Student: The target is the anti-sigma factor ChrR from Pseudomonadota: MSEMFEVADNVDVLKLPVAESLILKSREMPWQHSDAPGFWVKPLVEDECQGIRTWLMKVDAGAFSEMHGHRQYEQIYVLEGSFYDQDNVYGPGDFIVRAPGALHTAGSEEGALVLLFYSSKANAG

The starting design is a 65-residue minibinder: QLIRFDDDAAFTIEEYIEQVRRSLRRLERILASGDLSAASRRMYRRHFRPARRMLRELRRARAAQ

The two are predicted to dock like this:
């Protein structure tokens, strides 16, 4: 009896699947506070062994985060509103890629919803 | 996201200092242009304190090496 593709109805963060497809119904998840006031997250995928994190992030209108950097590549897709750093203002459909360690601020005038994707360098070269 | 400097840092302290200095120079240029709305001017001005704070932290870290 082969196992059909099953969609897991999970409200907790996912690990990367081995053999099946998973679903996370993010609308049913609560927003969690981050370390930065006014920045809320929903972790969708976190797999430390694979060096992968995928989050939704909501930024309240007027929120601002101090200059910082990440250990991983950070990819940001703006879904709604506007999002800025020290260099640019980004709107829906804009995509940002940050190198590991690249320093940046983060903020929003009107509020924003973004998809964040973090990935580790492949085998350090 | 918190400020972190660890063993796997992608840049040297000197390179981080230059990143922040470059950002500060760009911000100064933008604000000197005179073509900004009040909202844009406020948005760009928000970055000076964080950038100067980071620069002080980096210079302190360099001095401790």
């Amino acid at each position: 009896m082969s196992e059909m593709f099953e969609v897991a109805d999970n409200v907790d963060v996912l690990k990367l699947p081995v053999a099946e497809s998973l679903i996370l119904k993010s609308r049913e998840m609560p927003w969690q506070h981050s370390d930065a006031p006014g920045f809320w997250v929903k972790p969708l995928v976190e797999d430390e062994c694979q060096g992968i994190r995928t989050w939704l992030m909501k930024v309240d209108a007027g929120a601002f985060s101090e200059m910082h950097g990440h250990r991983q590549y950070e990819q940001i897709y703006v879904l709604e509103g506007s999002f800025y750093d020290q260099d640019n203002v980004y709107g829906p459909g804009d995509f940002i890629v940050r190198a590991p360690g690249a320093l940046h601020t983060a903020g929003s005038e009107e509020g924003a919803l973004v998809l964040l994707f973090y990935s580790s360098k492949a085998n350090a070269g | 996201q918190l400020i972190r400097f660890d063993d796997d840092a992608a840049f040297t302290i000197e390179e981080y200092i230059e990143q922040v200095r470059r950002s500060l120079r760009r911000l100064e240029r933008i604000l000197a242009s005179g073509d900004l709305s009040a909202a844009s001017r406020r948005m760009y001005r928000r970055h000076f304190r964080p950038a100067r704070r980071m620069l002080r932290e980096l210079r302190r870290a360099r001095a401790a090496q």

Where is the site?

Tutor: Mostly on target loops, including E66, M67, Y84 to V89, P100 to L103, T105 and E109, beside a strand carrying G62 to F64. All structures and binding effects here are computed, with no experimental measurements. The starting binder has no reliable pose.

Student: What do Y16->L, Q19->F and S23->Q do in the binder's first helix?

Tutor: They are expected to reduce affinity. Neither version docks convincingly, so contacts cannot explain why. The start remains the parent sequence, which each candidate is built from and compared with.

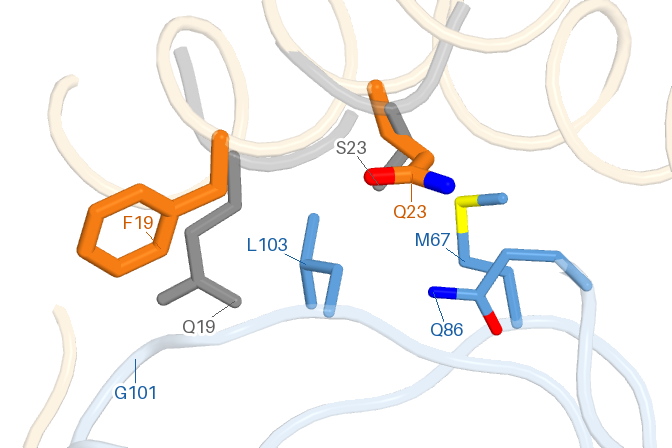
Q19->F and S23->Q near target M67, Q86, G101 and L103, with the old binder overlaid on the new pose; old side chains are gray, new ones orange and target residues blue. These views use one predicted model apiece and draw its polar contacts as dashes; a bond that most other predictions lack is treated as absent in the text.

Student: And L58->Y, in the second helix?

Tutor: This edit is expected to reduce affinity too. The larger, aromatic side chain leaves the pose uncertain, and we keep leucine.

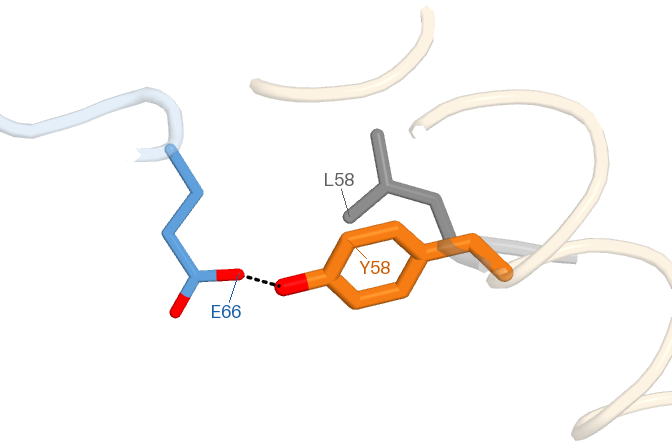
L58->Y near target E66, with the old binder overlaid on the new pose.

Student: What about V20->K?

Tutor: Expect reduced affinity. A charge replaces a small hydrophobic group in the first helix, but there is no dependable interface to interpret. Valine stays.

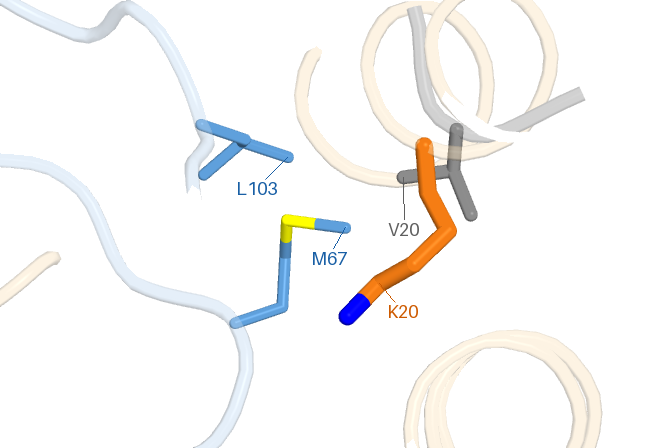
V20->K with target M67 and L103.

Student: Suppose we combine L2->N, Q19->I and R46->I?

Tutor: The candidate is expected to reduce affinity and is dropped. Its edits span the opening loop and both helices, and its placement stays unresolved.

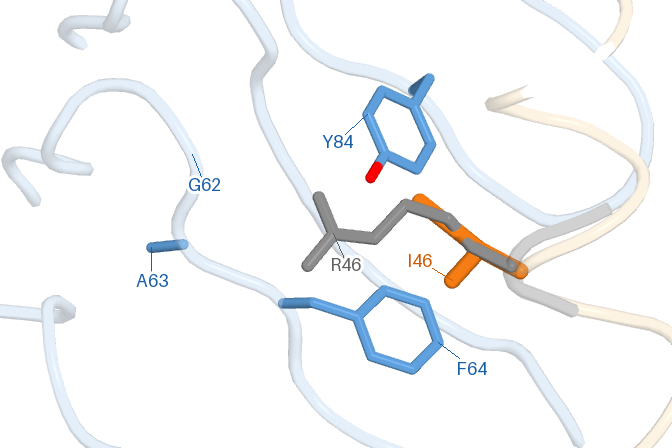
R46->I with target G62, A63, F64 and Y84.

Student: How about I3->P with H47->F?

Tutor: Reduced affinity is expected. Proline stiffens the loop and phenylalanine removes a hydrogen-bonding group from the second helix, but without a trustworthy pose I cannot blame either. The parent sequence stands.

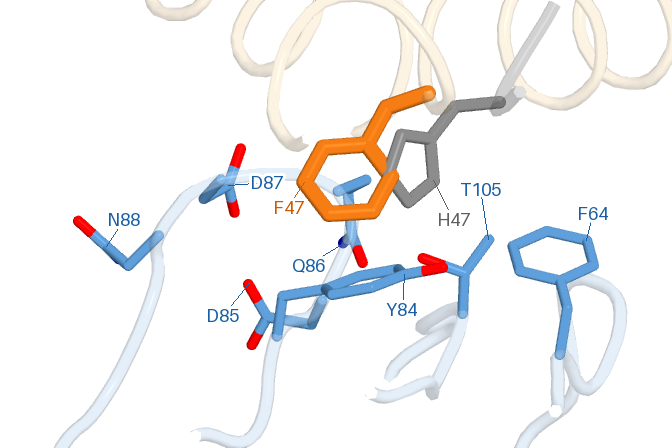
H47->F with target F64, Y84 to N88 and T105.

Student: What happens with S23->I and A39->R?

Tutor: Together they are expected to enhance affinity greatly, and a defined pose appears. I23 packs against target M67, Q86 and L103, while R39, on the second helix, lies against target E109. Isoleucine plausibly offers a hydrophobic surface that serine lacks, and arginine complements the acid, though their contributions cannot be separated. This becomes the parent sequence.

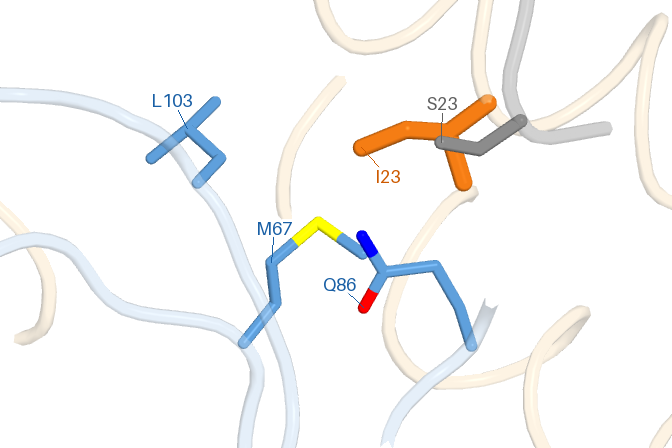
S23->I with target M67, Q86 and L103.

Student: And P50->S, within the second helix?

Tutor: It is expected to enhance affinity, so it is carried forward. Proline rests on target F64 and T105. Serine keeps the F64 contact and hydrogen-bonds to E66 and the M67 backbone. Those bonds, and perhaps a more regular helix, seem to outweigh the losses: binder I23 leaves Q86, and binder Y44 and R46 lose hydrogen bonds to the D87 backbone and Y84, respectively.

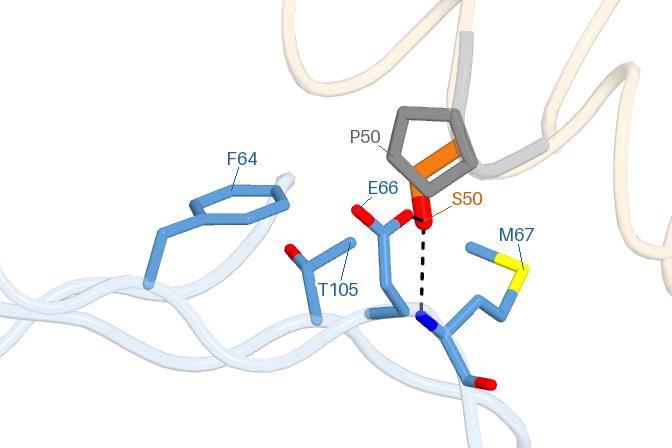
P50->S with target F64, E66, M67 and T105.

Student: What does R4->G do in the loop?

Tutor: It is expected to leave affinity about the same. R4 packs against target R71 despite their like charges, whereas glycine hardly reaches it. Lost packing may offset relieved repulsion. We keep R4.

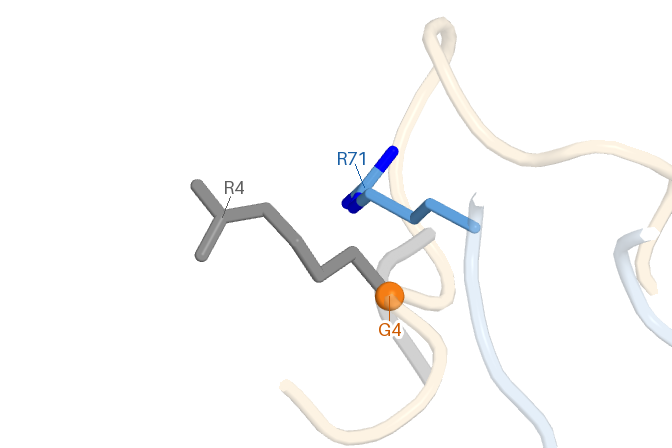
R4->G with target R71.

Student: And V20->A?

Tutor: No real change in affinity is expected. Both side chains only graze target L103, so trimming this one probably costs little. The parent sequence is unchanged.

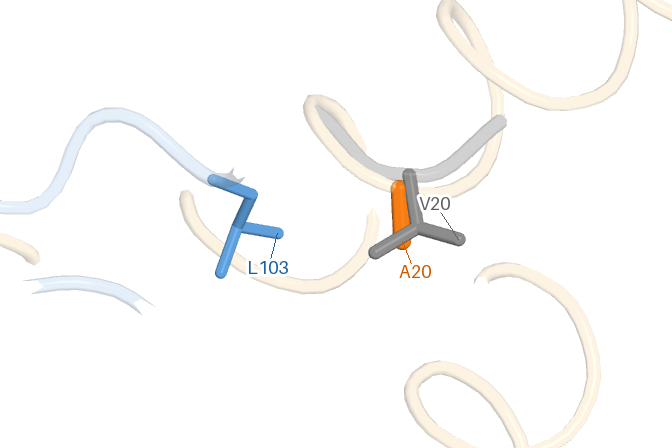
V20->A with target L103.

Student: What about Y16->M, I23->L and S50->D?

Tutor: They are expected to reduce affinity sharply, and are discarded. The pose becomes unreliable, where the parent sequence has Y16 on target G101 and L103, I23 on M67, and S50 bonded to E66 and the M67 backbone. Aspartate might repel E66, but any of the three could be responsible.

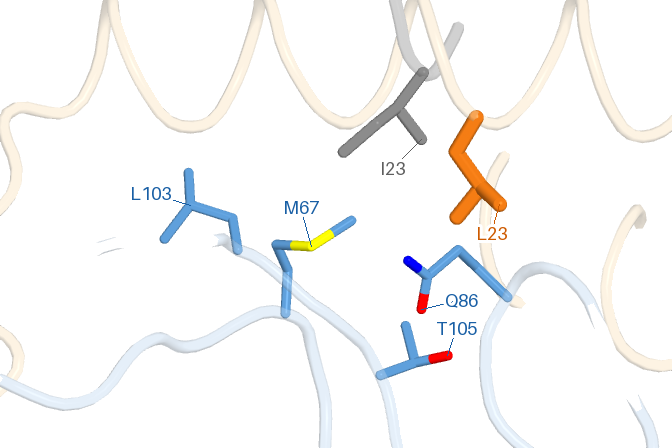
I23->L with target M67, Q86, L103 and T105.

Student: How do F11->L, Y44->K and H47->N fare?

Tutor: This candidate is expected to enhance affinity and becomes the parent sequence. In the loop, L11 packs on target G101 as phenylalanine does. Y44 merely brushes target Q86, whereas K44 hydrogen-bonds to the Q86 and D87 backbone. N47 gives up histidine's packing on Y84 and D85, but retains the Q86 contact and the hydrogen bonds to T105 and the D85 backbone.

Elsewhere, binder I23 regains Q86, M43 meets V89 and R42 forms a salt bridge with E109, while R4 stops packing on R71. The added polar contacts may help, though no edit is isolated.

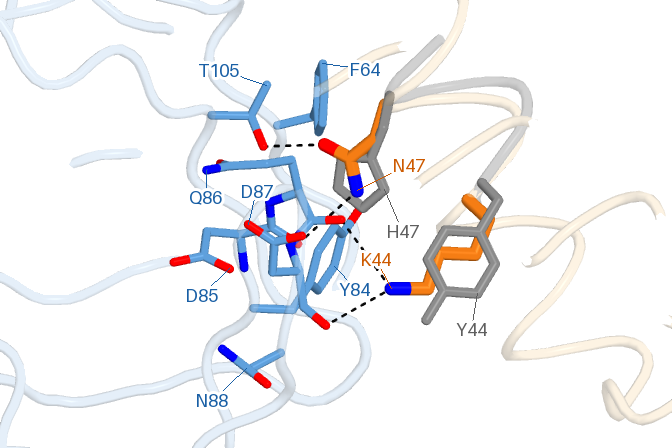
H47->N and Y44->K with target F64, Y84 to N88 and T105.

Student: And I23->V, L27->F and R53->I?

Tutor: Expect them to reduce affinity substantially. F27 packs on target Q86, which leucine only skims, but the shorter V23 loses both M67 and Q86. I53 cannot make arginine's salt bridge to E66, and binder K44 loses both backbone bonds. The new packing apparently cannot compensate, so we keep the parent sequence.

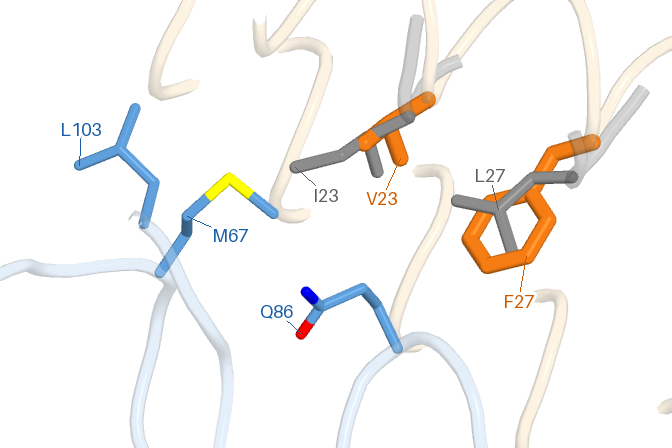
I23->V and L27->F with target M67, Q86 and L103.

Student: What about N47->E with A51->V?

Tutor: The pair is expected to reduce affinity markedly and is set aside. V51 packs on target M67, as alanine does. E47 keeps its Q86 and T105 contacts and adds F64 and Y84, but loses the D85 backbone bond, perhaps because glutamate cannot donate a hydrogen bond as asparagine and histidine can. Binder R42 also loses its bridge to E109, M43 its V89 contact and K44 its D87 bond.

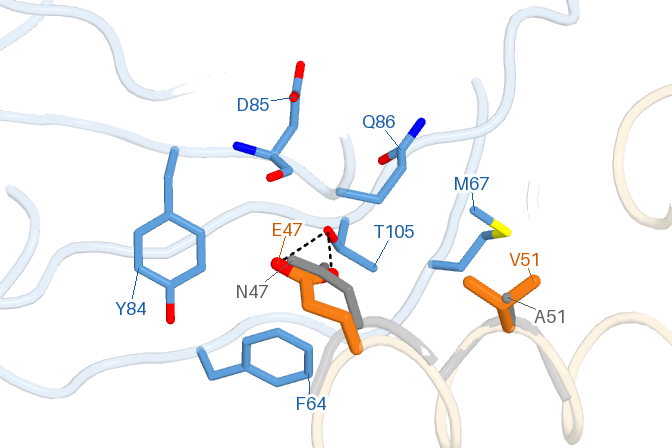
N47->E and A51->V with target F64, M67, Y84, D85, Q86 and T105.

Student: And R52->Q with R59->L?

Tutor: Affinity is expected to stay roughly level. Neither second-helix position holds a lasting target contact before or after, which probably explains the tolerance. Both arginines stay.

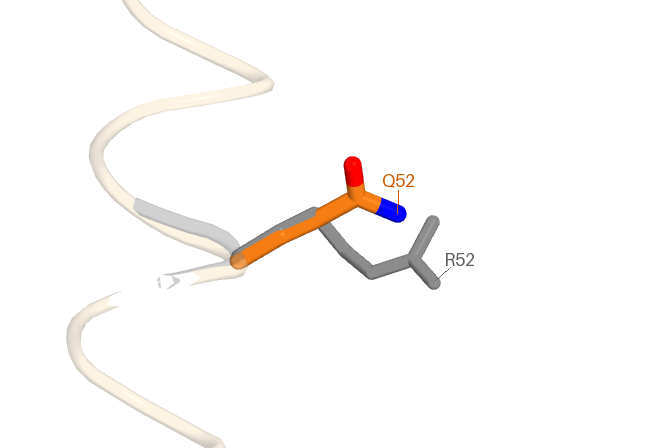
R52->Q, with no target residue near enough to draw.

Student: What does R4->V do?

Tutor: It is expected to have little effect on affinity. Valine packs on target R71 and removes the like-charge pairing, but as with glycine, no benefit emerges. R4 remains.

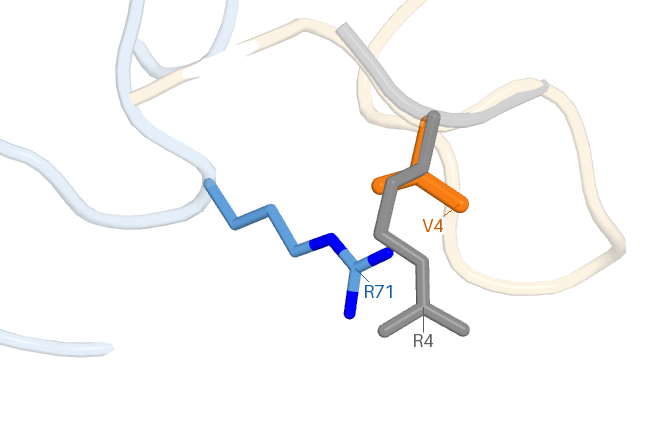
R4->V with target R71.

Student: How about R39->A, K44->Y and N47->I?

Tutor: These edits are expected to reduce affinity strongly and are not kept. A39 loses the salt bridge to target E109, and Y44 loses lysine's backbone bonds. I47 packs on F64, Y84 and Q86 but cannot hydrogen-bond to D85 or T105. Binder R26 gains a bond to the Q86 backbone, while L11 leaves G101 and Q19 loses its G101 bond and A102 packing. Hydrophobic contact seems a poor substitute for this polar network.

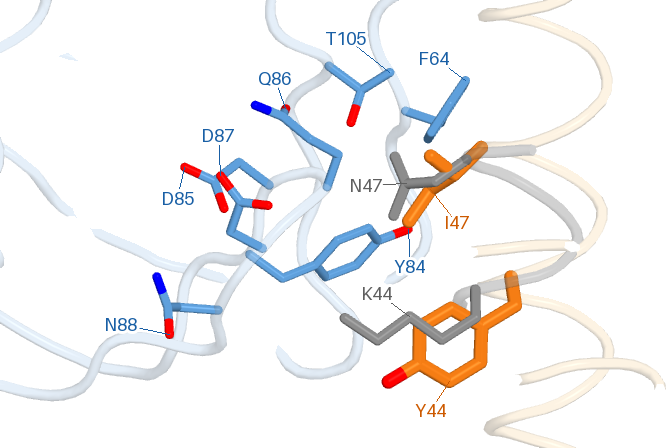
N47->I and K44->Y with target F64, Y84 to N88 and T105.

Student: And I23->V, L27->F and R39->Q?

Tutor: Here the edits are expected to reduce affinity considerably. F27 again packs on target Q86, while V23 loses M67 and scarcely reaches Q86. Neutral Q39 touches E109 without a salt bridge. Binder Y16 gains a bond to the G101 backbone, but Q19 loses one, L11 leaves G101 and A10 leaves P100. Both candidates with V23 and F27 also lose a salt bridge, so the cause stays ambiguous. The parent sequence stands.

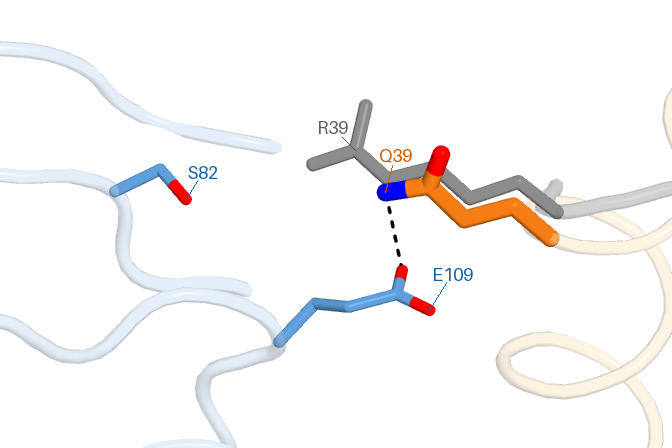
R39->Q with target S82 and E109.

Student: Which design comes out best?

Tutor: The one carrying F11->L, S23->I, A39->R, Y44->K, H47->N and P50->S. It has a confident modelled interface and is expected to enhance affinity greatly over the start: QLIRFDDDAALTIEEYIEQVRRILRRLERILASGDLSARSRRMKRRNFRSARRMLRELRRARAAQ

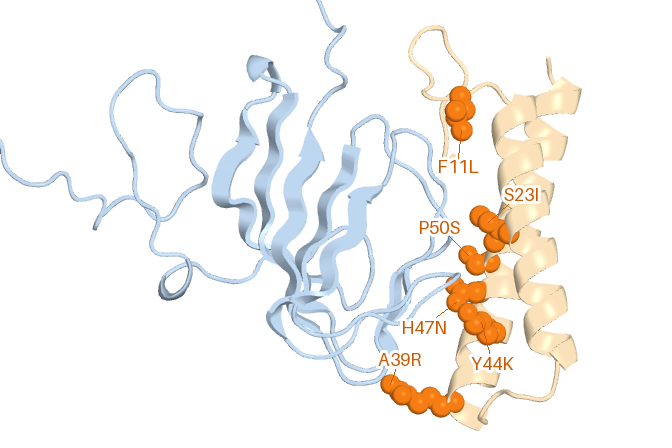
The final complex, with the target pale blue, the binder pale orange and side chains differing from the start as orange spheres.

Student: So what does this target want from a binder?

Tutor: The predictions favor hydrophobic packing around target M67 and L103, supplied by binder I3, Y16, I23, A51 and M54, with Q19 bonding to the G101 and L103 backbone. They favor positive side chains facing the target's acids: R39 and R42 at E109, R26 at D87 and R53 at E66. They also favor hydrogen-bond donors along the second helix: K44 for the Q86 and D87 backbone, N47 for T105 and the D85 backbone, and S50 for E66 and the M67 backbone.

They disfavor proline at binder position 50. With less certainty, because the edits come in groups, they argue against replacing I23, removing the charge at 39 or 53, putting acids at 47 or 50, or making 47 hydrophobic. Positions 4, 52 and 59 appear tolerant, and position 20 accepts alanine.